Reading an Antibody Interface, One Trial at a Time

How does an antibody grip a surface that offers bulky aromatics, acids, bases and a proline- and glycine-containing loop all close together? Greasy side chains want greasy partners, charges want opposite charges, and exposed backbone wants hydrogen bonds. The target here is the bacterial MJ1316 RNA cyclic group end recognition domain-containing protein, possibly one domain of a longer chain.

Target sequence: MARKKLTSREAYNRILWDKRLDRGAFTLGISDRHAGIEEMHFLDWNPCGDIPWHRIVWIKCGPTIVWARDQEEDALDSGRLPVRAWLEYPG

The binder is an antibody Fv. H: marks its heavy chain and L: its light chain, both numbered sequentially along the chain shown; residues of the target are always called target residues.

Starting binder: VH: EVQLQQSGAELVKPGASVKLSCKASGYTSTSYLMHWVKQRPGRGLEWIGRIASYNDYTKYNLKFKSKATLTVDKPSSTAYMQLSSLTSEDSAVYYCARRDHPYSGDYDYWGQGTTLTVSS VL: QAVVTQESALTTSPGETVTLTCRSSTGAVTIINSPNWVQEKPRHLFTGLIGGTSNRVPGVPARFSGSLIGNKAALTITGAQTEDEAIYFCALQINGHRVFGGGTKLTVL

Predicted starting complex, target first:
Amino acid sequence: MARKKLTSREAYNRILWDKRLDRGAFTLGISDRHAGIEEMHFLDWNPCGDIPWHRIVWIKCGPTIVWARDQEEDALDSGRLPVRAWLEYPG
Amino acid sequence: EVQLQQSGAELVKPGASVKLSCKASGYTSTSYLMHWVKQRPGRGLEWIGRIASYNDYTKYNLKFKSKATLTVDKPSSTAYMQLSSLTSEDSAVYYCARRDHPYSGDYDYWGQGTTLTVSS
Amino acid sequence: QAVVTQESALTTSPGETVTLTCRSSTGAVTIINSPNWVQEKPRHLFTGLIGGTSNRVPGVPARFSGSLIGNKAALTITGAQTEDEAIYFCALQINGHRVFGGGTKLTVL
């Protein structure tokens, strides 16, 4: 079953608006021409800011990548997220 | 226009706790970050932490993690910072600074400050 | 432990252009550090000027501008005025923390 790959913006918004998820558990990998990949906490990202969406190359929950630009399947879309990602675990 | 009104000056004894407030008015936003900053003479500005207006998520400077507790009361548009186990090192002016998320530039509106004096 | 460094003091004259800088001990300052500039006037009056590198807070005069110059964040005052005499702090987002510089005392004579 082929599914359309989430964009970085779609992945971000999935986390932002799902009240079952703990936004505080996520970090973003931001590509930077000078510094490589910098980590930014999810709550510190400004969707209306100067950093383009294509600079988000991955999203992690703790050490676990839950979305990445270069991965076909992602845990965010499948719902197979680490327990710490959930405020309300879908048991 | 966003306006931040902080609670009045506090004089407290060592060992006590205090709860400072920061009320936003003049602008209705469903999403913002409230930062708290400490200023002592000659020591510049220290970031204490921030709290999101929704889900009450916090991030603390590790230096303040056991000292400060940040909360928000959404119905009143008021953010709070509780400081515990007060010592003379906690005497300072404390500011709240609001950054809207996700709506505007990454700039802050600042409150007028609350002076805390811990007298021994 | 990240350190943010600013000039301790600068002197300018009315009508002159002056640039304040903000350097990080961890490396080059980029848009990911989300540089913020705030003005402190007497009696602890703090006013946000610039955020996100170059975004002017509504109501802040157009003579204030923010940029990245070399490896630093910069605040430029084009045509300084006597009321611009103040202490200017920068803040950078570094490793999930907001780190303030020591402040630059700007004197306008």

Nothing here is measured: the structures are computed, and each effect on binding is a call made from how a structure prediction model scores the interface. The model finds no dependable placement for the starting binder. Each trial is compared with the template, meaning the best design so far, and a trial's substitutions are kept only if they beat it.

1. Problem: Give me a call on H:P102->S in CDR H3 together with L:I32->Y in CDR L1: keep, cut, or indifferent?
Solution: Cut; predicted binding worsens, and the starting binder remains the template. Proline gives way to a small polar residue, and isoleucine to a larger aromatic one. Neither the old pair nor the new one has a trustworthy position against the target, so the contacts offer no explanation.

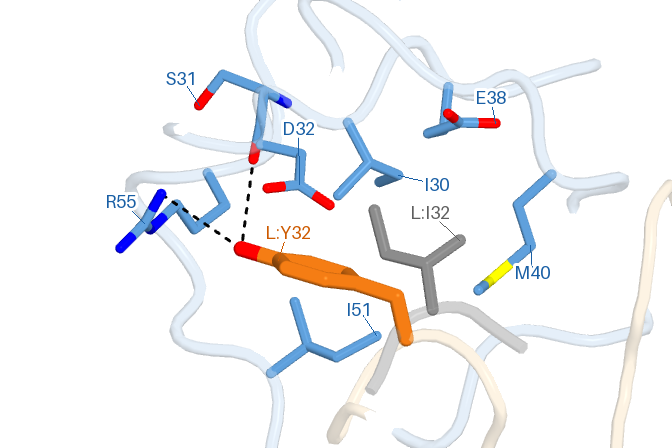
Close-up of L:I32->Y, with the old side chain in gray, the new one in orange and target residues I30, S31, D32, E38, M40, I51 and R55 in blue. Each close-up shows one of several predicted models, with close polar atoms joined by dashes; the text follows the consensus of the predictions, so the two can differ.

2. Problem: I'm deciding whether to order the variant with H:Y57->S in CDR H2 and L:I31->V in CDR L1. Does it bind the target better or worse than the template?
Solution: Worse; predicted binding drops, and the template stays. Both substitutions trim a side chain, tyrosine to serine drastically and isoleucine to valine by a single carbon. With no reliable pose before or after, what either residue touches remains unknown, and so does the cause.

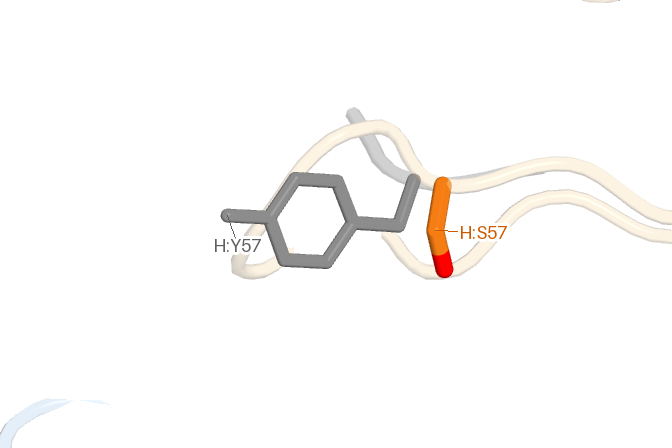
Close-up of H:Y57->S, with the old binder laid onto the new pose and no target residue close enough to be drawn.

3. Problem: Relative to the template, would H:L33->W in CDR H1 plus H:P102->T in CDR H3 be expected to raise or lower binding to the target?
Solution: Lower it, most likely, so neither is kept. Tryptophan adds aromatic bulk at 33, and threonine puts a small, partly polar side chain at 102. The model again places neither version with confidence, and the loss can't be traced to a contact or assigned to one substitution.

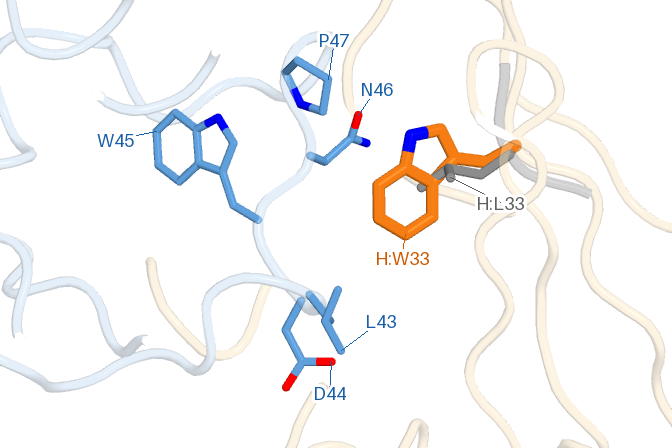
Close-up of H:L33->W, with the old binder laid onto the new pose and target residues L43, D44, W45, N46 and P47.

4. Problem: Please excuse the basic question, but what do H:Y54->I in CDR H2 and H:P102->L in CDR H3 do to affinity for the target?
Solution: They raise it, by prediction, and both carry forward into the template. Before, neither position has a dependable contact; now H:I54 lies against target R23 and H:L102 against target W17. Leucine's greasy side chain plausibly suits the tryptophan, though the two substitutions arrive together and can't be credited separately.

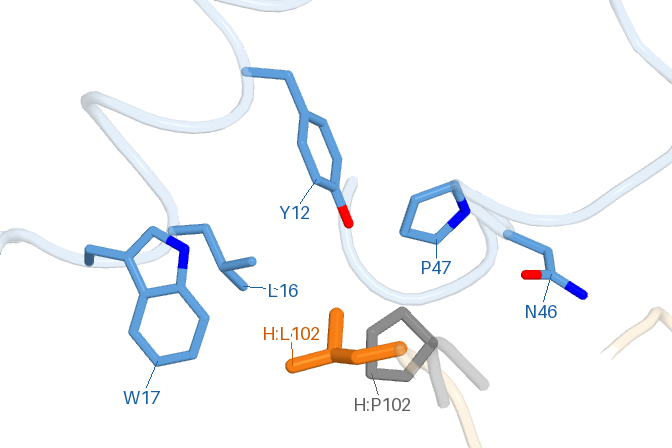
Close-up of H:P102->L, with target residues Y12, L16, W17, N46 and P47.

5. Problem: If the binder carried H:L33->D in CDR H1 and H:L102->K in CDR H3, would its binding to the target get stronger?
Solution: No, it would weaken instead, and by a large margin in the prediction; the template stands. In the template H:L33 makes only loose contact with target L43 and D44, while H:L102 packs against target W17. The confident placement disappears with the new pair. A likely reason is that each substitution puts a charge where a greasy side chain had been.

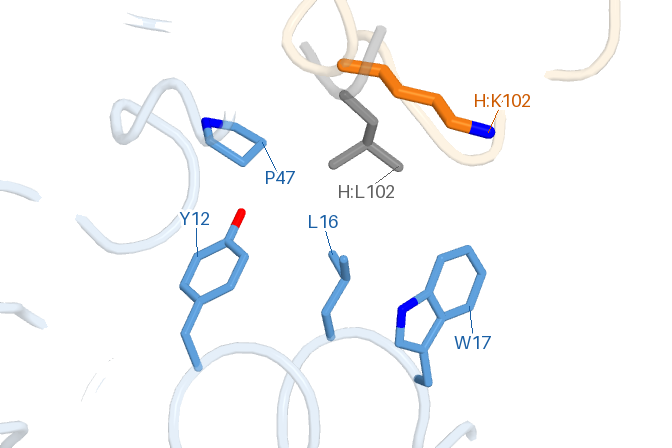
Close-up of H:L102->K, with target residues Y12, L16, W17 and P47.

6. Problem: Is the pair H:Y57->N in CDR H2 and L:I31->Y in CDR L1 deleterious to binding of the target?
Solution: Yes, deleterious, according to the model, and the pair is dropped. H:Y57 rests on target G24 and L43, and L:I31 on target I51; neither replacement has a dependable contact. Asparagine is smaller and more polar than tyrosine, which may cost packing on target L43, but the light-chain change could matter as much.

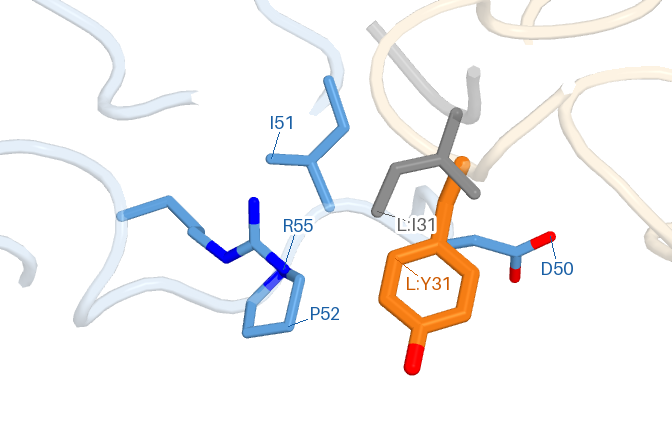
Close-up of L:I31->Y, with target residues D50, I51, P52 and R55.

7. Problem: Give me a call on H:H101->K with H:Y103->I, both in CDR H3: keep, cut, or indifferent?
Solution: Indifferent; predicted binding is flat, and the template is unchanged. The side chain of H:H101 hydrogen-bonds to target Y12 and to the backbone of target L43 and W45. Lysine loses the first bond and keeps the backbone ones, which may be why little changes. At 103, tyrosine and isoleucine alike make only slight contact with target C48.

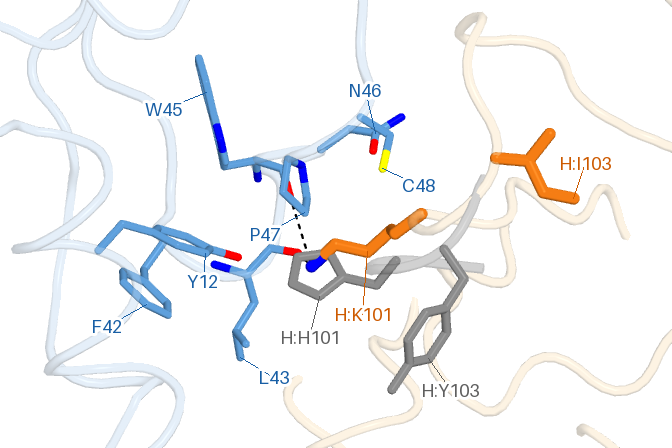
Close-up of H:H101->K and H:Y103->I, with target residues Y12, F42, L43, W45, N46, P47 and C48.

8. Problem: I'm deciding whether to order the variant with H:H101->Y and H:L102->I, neighbors in CDR H3. Does it bind the target better or worse than the template?
Solution: Neither; the prediction is about the same, so the template stays. H:Y101 keeps the bond to target Y12, swaps its backbone partners for target F42, and packs on target L16 and L43. H:I102 still covers target W17 and now reaches target L16. Isoleucine is as greasy as leucine, which fits the small effect.

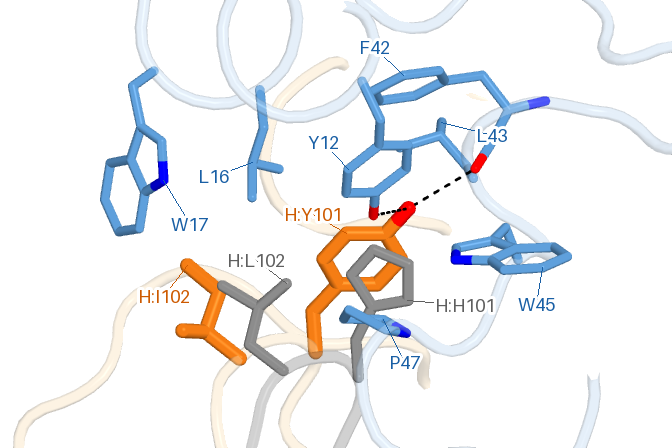
Close-up of H:H101->Y and H:L102->I, with target residues Y12, L16, W17, F42, L43, W45 and P47.

9. Problem: Relative to the template, would H:D106->R in CDR H3 and L:Q93->H in CDR L3 be expected to raise or lower binding to the target?
Solution: Lower it, most likely, and neither is kept. H:D106 packs on and hydrogen-bonds to target N46, and also bonds to the backbone of target D50. L:Q93 only grazes target D44. Both lose their reliable placement. Arginine is larger than aspartate and opposite in charge, a plausible reason for the loss, though histidine changes too.

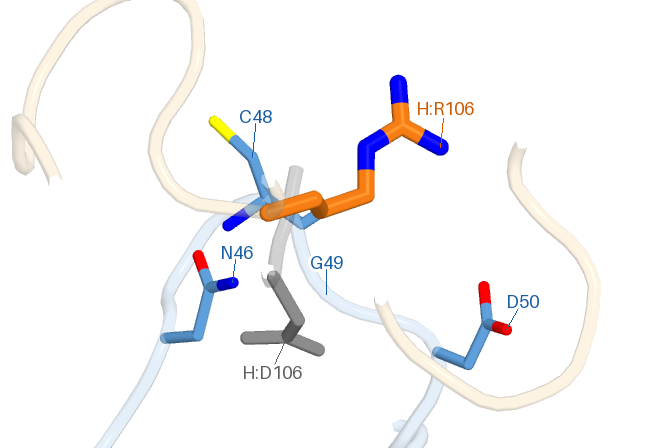
Close-up of H:D106->R, with target residues N46, C48, G49 and D50.

10. Problem: Please excuse the basic question, but what do H:D106->P in CDR H3 and L:I31->Y in CDR L1 do to affinity for the target?
Solution: They reduce it, with a large predicted drop, and the template holds. The bonds from H:D106 to target N46 and the target D50 backbone are gone, as is the packing of L:I31 on target I51. Proline's side chain cannot hydrogen-bond, which may explain part of this; the pair does not show how much.

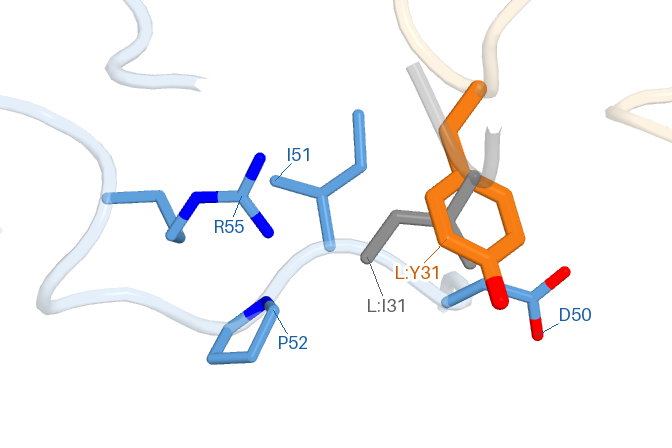
Close-up of L:I31->Y, with target residues D50, I51, P52 and R55.

11. Problem: If the binder carried H:L102->H and H:D106->Q, both in CDR H3, would its binding to the target get stronger?
Solution: No, it would weaken instead, the model predicts, and the template is kept. H:L102 gives up target W17, and H:D106 gives up target N46 and the D50 backbone, with no confident contacts in return. Glutamine can still hydrogen-bond but is longer and uncharged, so aspartate's size or charge may matter here. The histidine at 102 is an equally open suspect.

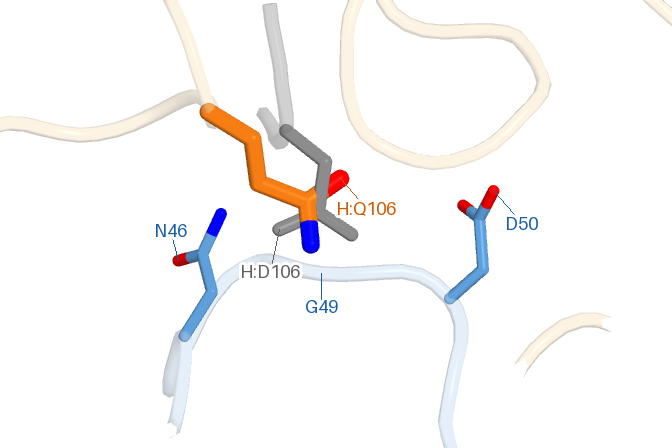
Close-up of H:D106->Q, with target residues N46, G49 and D50.

12. Problem: Is the pair H:R50->H in CDR H2 and L:I31->R in CDR L1 deleterious to binding of the target?
Solution: Yes, deleterious, and strongly so in the prediction; both are discarded. H:R50 forms a salt bridge with target D44, and L:I31 packs on target I51. Neither contact survives with confidence. Histidine is shorter than arginine and mostly uncharged at neutral pH, a likely handicap opposite an acid, but the new arginine at L:31 may share the blame.

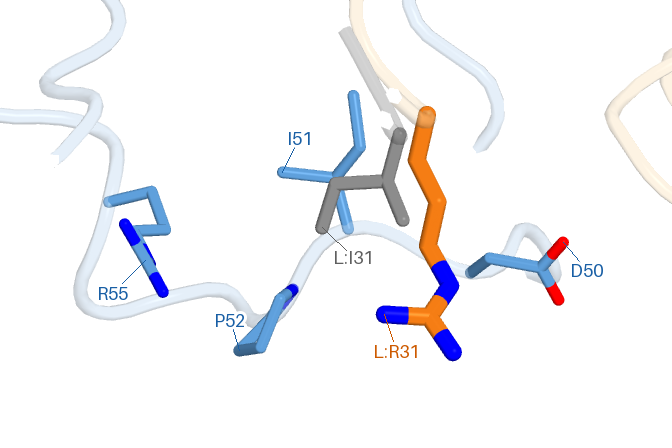
Close-up of L:I31->R, with target residues D50, I51, P52 and R55.

13. Problem: Give me a call on H:I54->V in CDR H2 with L:G52->F in CDR L2: keep, cut, or indifferent?
Solution: Cut; predicted binding worsens by a wide margin, and the template remains. H:I54 packs on target R23, while L:G52 lightly meets target D50. Valine is only slightly smaller than isoleucine, whereas phenylalanine brings a bulky ring where there was no side chain at all. That bulk is the larger disturbance on paper, but the pair doesn't prove it responsible.

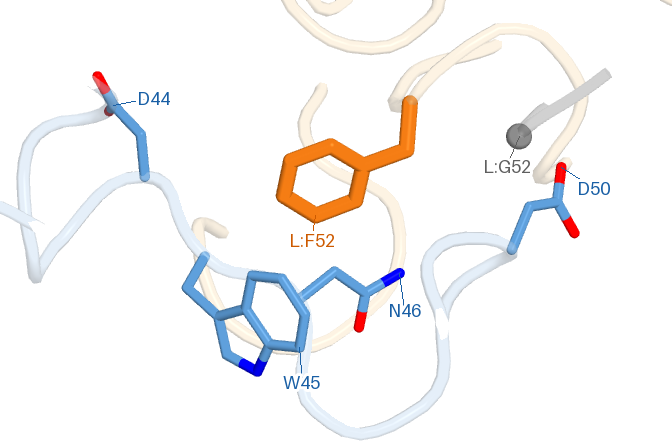
Close-up of L:G52->F, with target residues D44, W45, N46 and D50.

14. Problem: I'm deciding whether to order the variant with H:N55->S in CDR H2 and H:H101->M in CDR H3. Does it bind the target better or worse than the template?
Solution: Better; predicted binding improves, and both substitutions join the template. H:N55 loosely touches target L21, D22, R23 and G24, while H:S55 has only a light contact with target L43. H:M101 trades its hydrogen bonds for packing on target W45 and N46. Methionine's greasy side chain may suit that tryptophan, but the contacts alone don't settle why the pair gains.

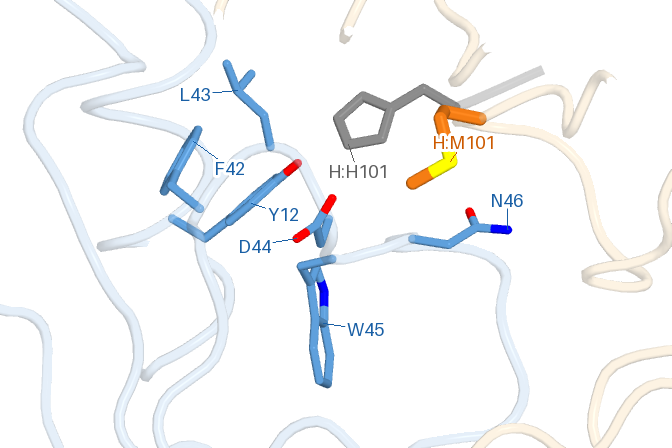
Close-up of H:H101->M, with target residues Y12, F42, L43, D44, W45 and N46.

15. Problem: Relative to the template, would H:R50->H in CDR H2 and L:G52->N in CDR L2 be expected to raise or lower binding to the target?
Solution: Lower it, most likely, and by a lot; the template stays. The salt bridge from H:R50 to target D44 goes, along with the light touch of L:G52 on target D50. Losing arginine's firm positive charge is again a reasonable suspect, now with a different partner, though still not tested alone.

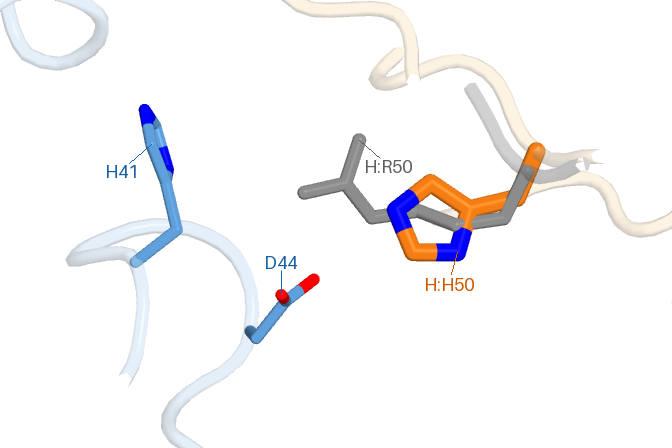
Close-up of H:R50->H, with target residues H41 and D44.

16. Problem: Please excuse the basic question, but what do H:A52->D in CDR H2 and L:N55->S in CDR L2 do to affinity for the target?
Solution: They raise it, by prediction, and both enter the template. H:A52 packs on target L43; H:D52 keeps that and adds packing and a salt bridge with target R23, an apt match of opposite charges. L:N55 bonds to target D50, whereas L:S55 bonds to the backbone of target C48. The whole pose shifts: H:S31 gains a bond to target R23, H:L33 and H:R50 pack on target L43, and H:M101 leaves target W45 and N46. The gain therefore belongs to the pair.

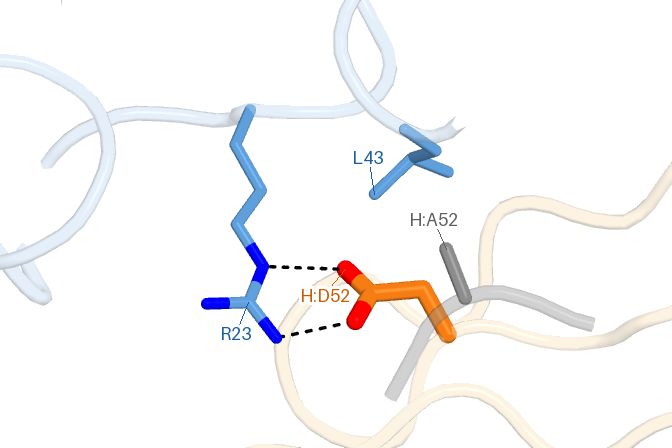
Close-up of H:A52->D, with the old binder laid onto the new pose and target residues R23 and L43.

17. Problem: If the binder carried H:L102->T and H:Y107->F, both in CDR H3, would its binding to the target get stronger?
Solution: Yes, it would get stronger, the model predicts, and both are carried forward. H:L102 packs on target L16 and W17; H:T102 keeps only W17. Position 107 has no steady target contact either way. Elsewhere, L:R98 gains a salt bridge with target D44, a pairing of opposite charges that may help. How these substitutions bring it about is not evident, and threonine at 102 was in a losing pair in trial 3.

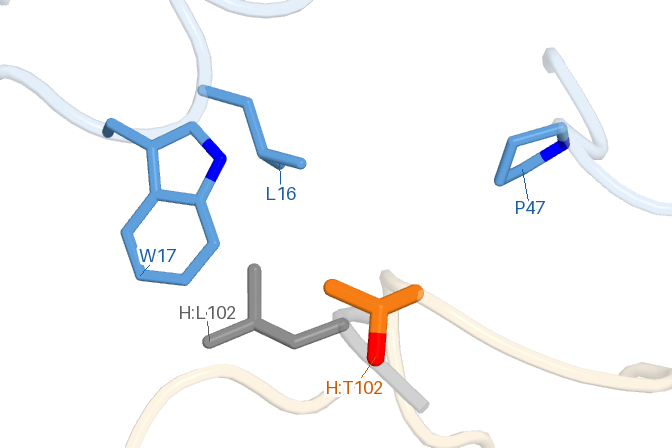
Close-up of H:L102->T, with target residues L16, W17 and P47.

18. Problem: Is the pair H:Y32->G in CDR H1 and L:G52->W in CDR L2 deleterious to binding of the target?
Solution: Yes, deleterious, with a large predicted loss, and neither is kept. H:Y32 merely brushes target R23, and glycine has no steady contact. L:G52 shares a backbone-to-backbone hydrogen bond with target D50; L:W52 instead packs on target N46, C48, G49 and D50. L:T53 trades packing on target D50 for a hydrogen bond, while H:D52 loses its packing on target R23 and H:M101 its packing on target L16. Tryptophan's bulk may cost more than its new contacts repay.

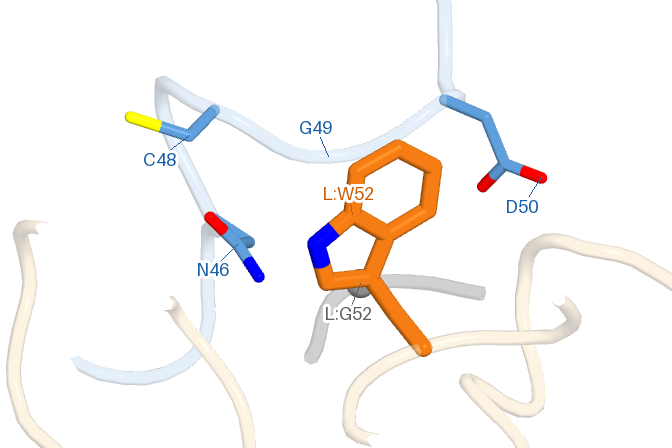
Close-up of L:G52->W, with target residues N46, C48, G49 and D50.

The overall best is the template set in trial 17. It is predicted to bind far better than the starting binder, with a confident modelled interface.

Final binder: VH: EVQLQQSGAELVKPGASVKLSCKASGYTSTSYLMHWVKQRPGRGLEWIGRIDSISDYTKYNLKFKSKATLTVDKPSSTAYMQLSSLTSEDSAVYYCARRDMTYSGDFDYWGQGTTLTVSS VL: QAVVTQESALTTSPGETVTLTCRSSTGAVTIINSPNWVQEKPRHLFTGLIGGTSSRVPGVPARFSGSLIGNKAALTITGAQTEDEAIYFCALQINGHRVFGGGTKLTVL

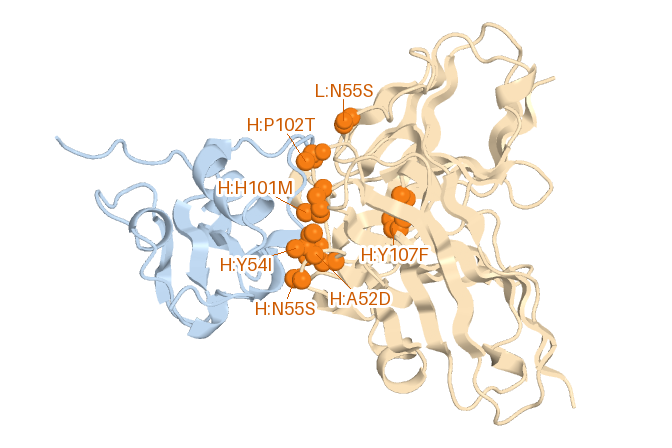
The whole final complex, with the target in pale blue, the binder in pale orange and the side chains that differ from the start as orange spheres.

What does this target want from a binder? The predictions favor charges that answer its own: arginine at H:50 and L:98 facing target D44, and aspartate at H:52 facing target R23. Histidine at H:50 sits in two badly losing pairs. Around target L43 they favor leucine at H:33 and tyrosine at H:57; tryptophan or aspartate at the first, and serine or asparagine at the second, appear only in losing pairs. Isoleucine at H:54 packs on target R23.

In CDR H3, position 102 wants an uncharged side chain that can lie on target W17. Leucine, isoleucine and threonine all do so, but threonine's value seems to depend on its surroundings, and lysine and histidine fare badly in company. Position 101 is forgiving, with methionine in the favored design. Aspartate at H:106 looks worth keeping, since arginine, proline and glutamine all come with losses, although it has no listed contact in the final pose.

On the light chain, keep isoleucine at L:31, against target D50 and I51, and glycine at L:52, where phenylalanine, asparagine and tryptophan all accompany large predicted losses. Since every trial pairs two substitutions, these are well-supported suspicions about single positions, not proofs.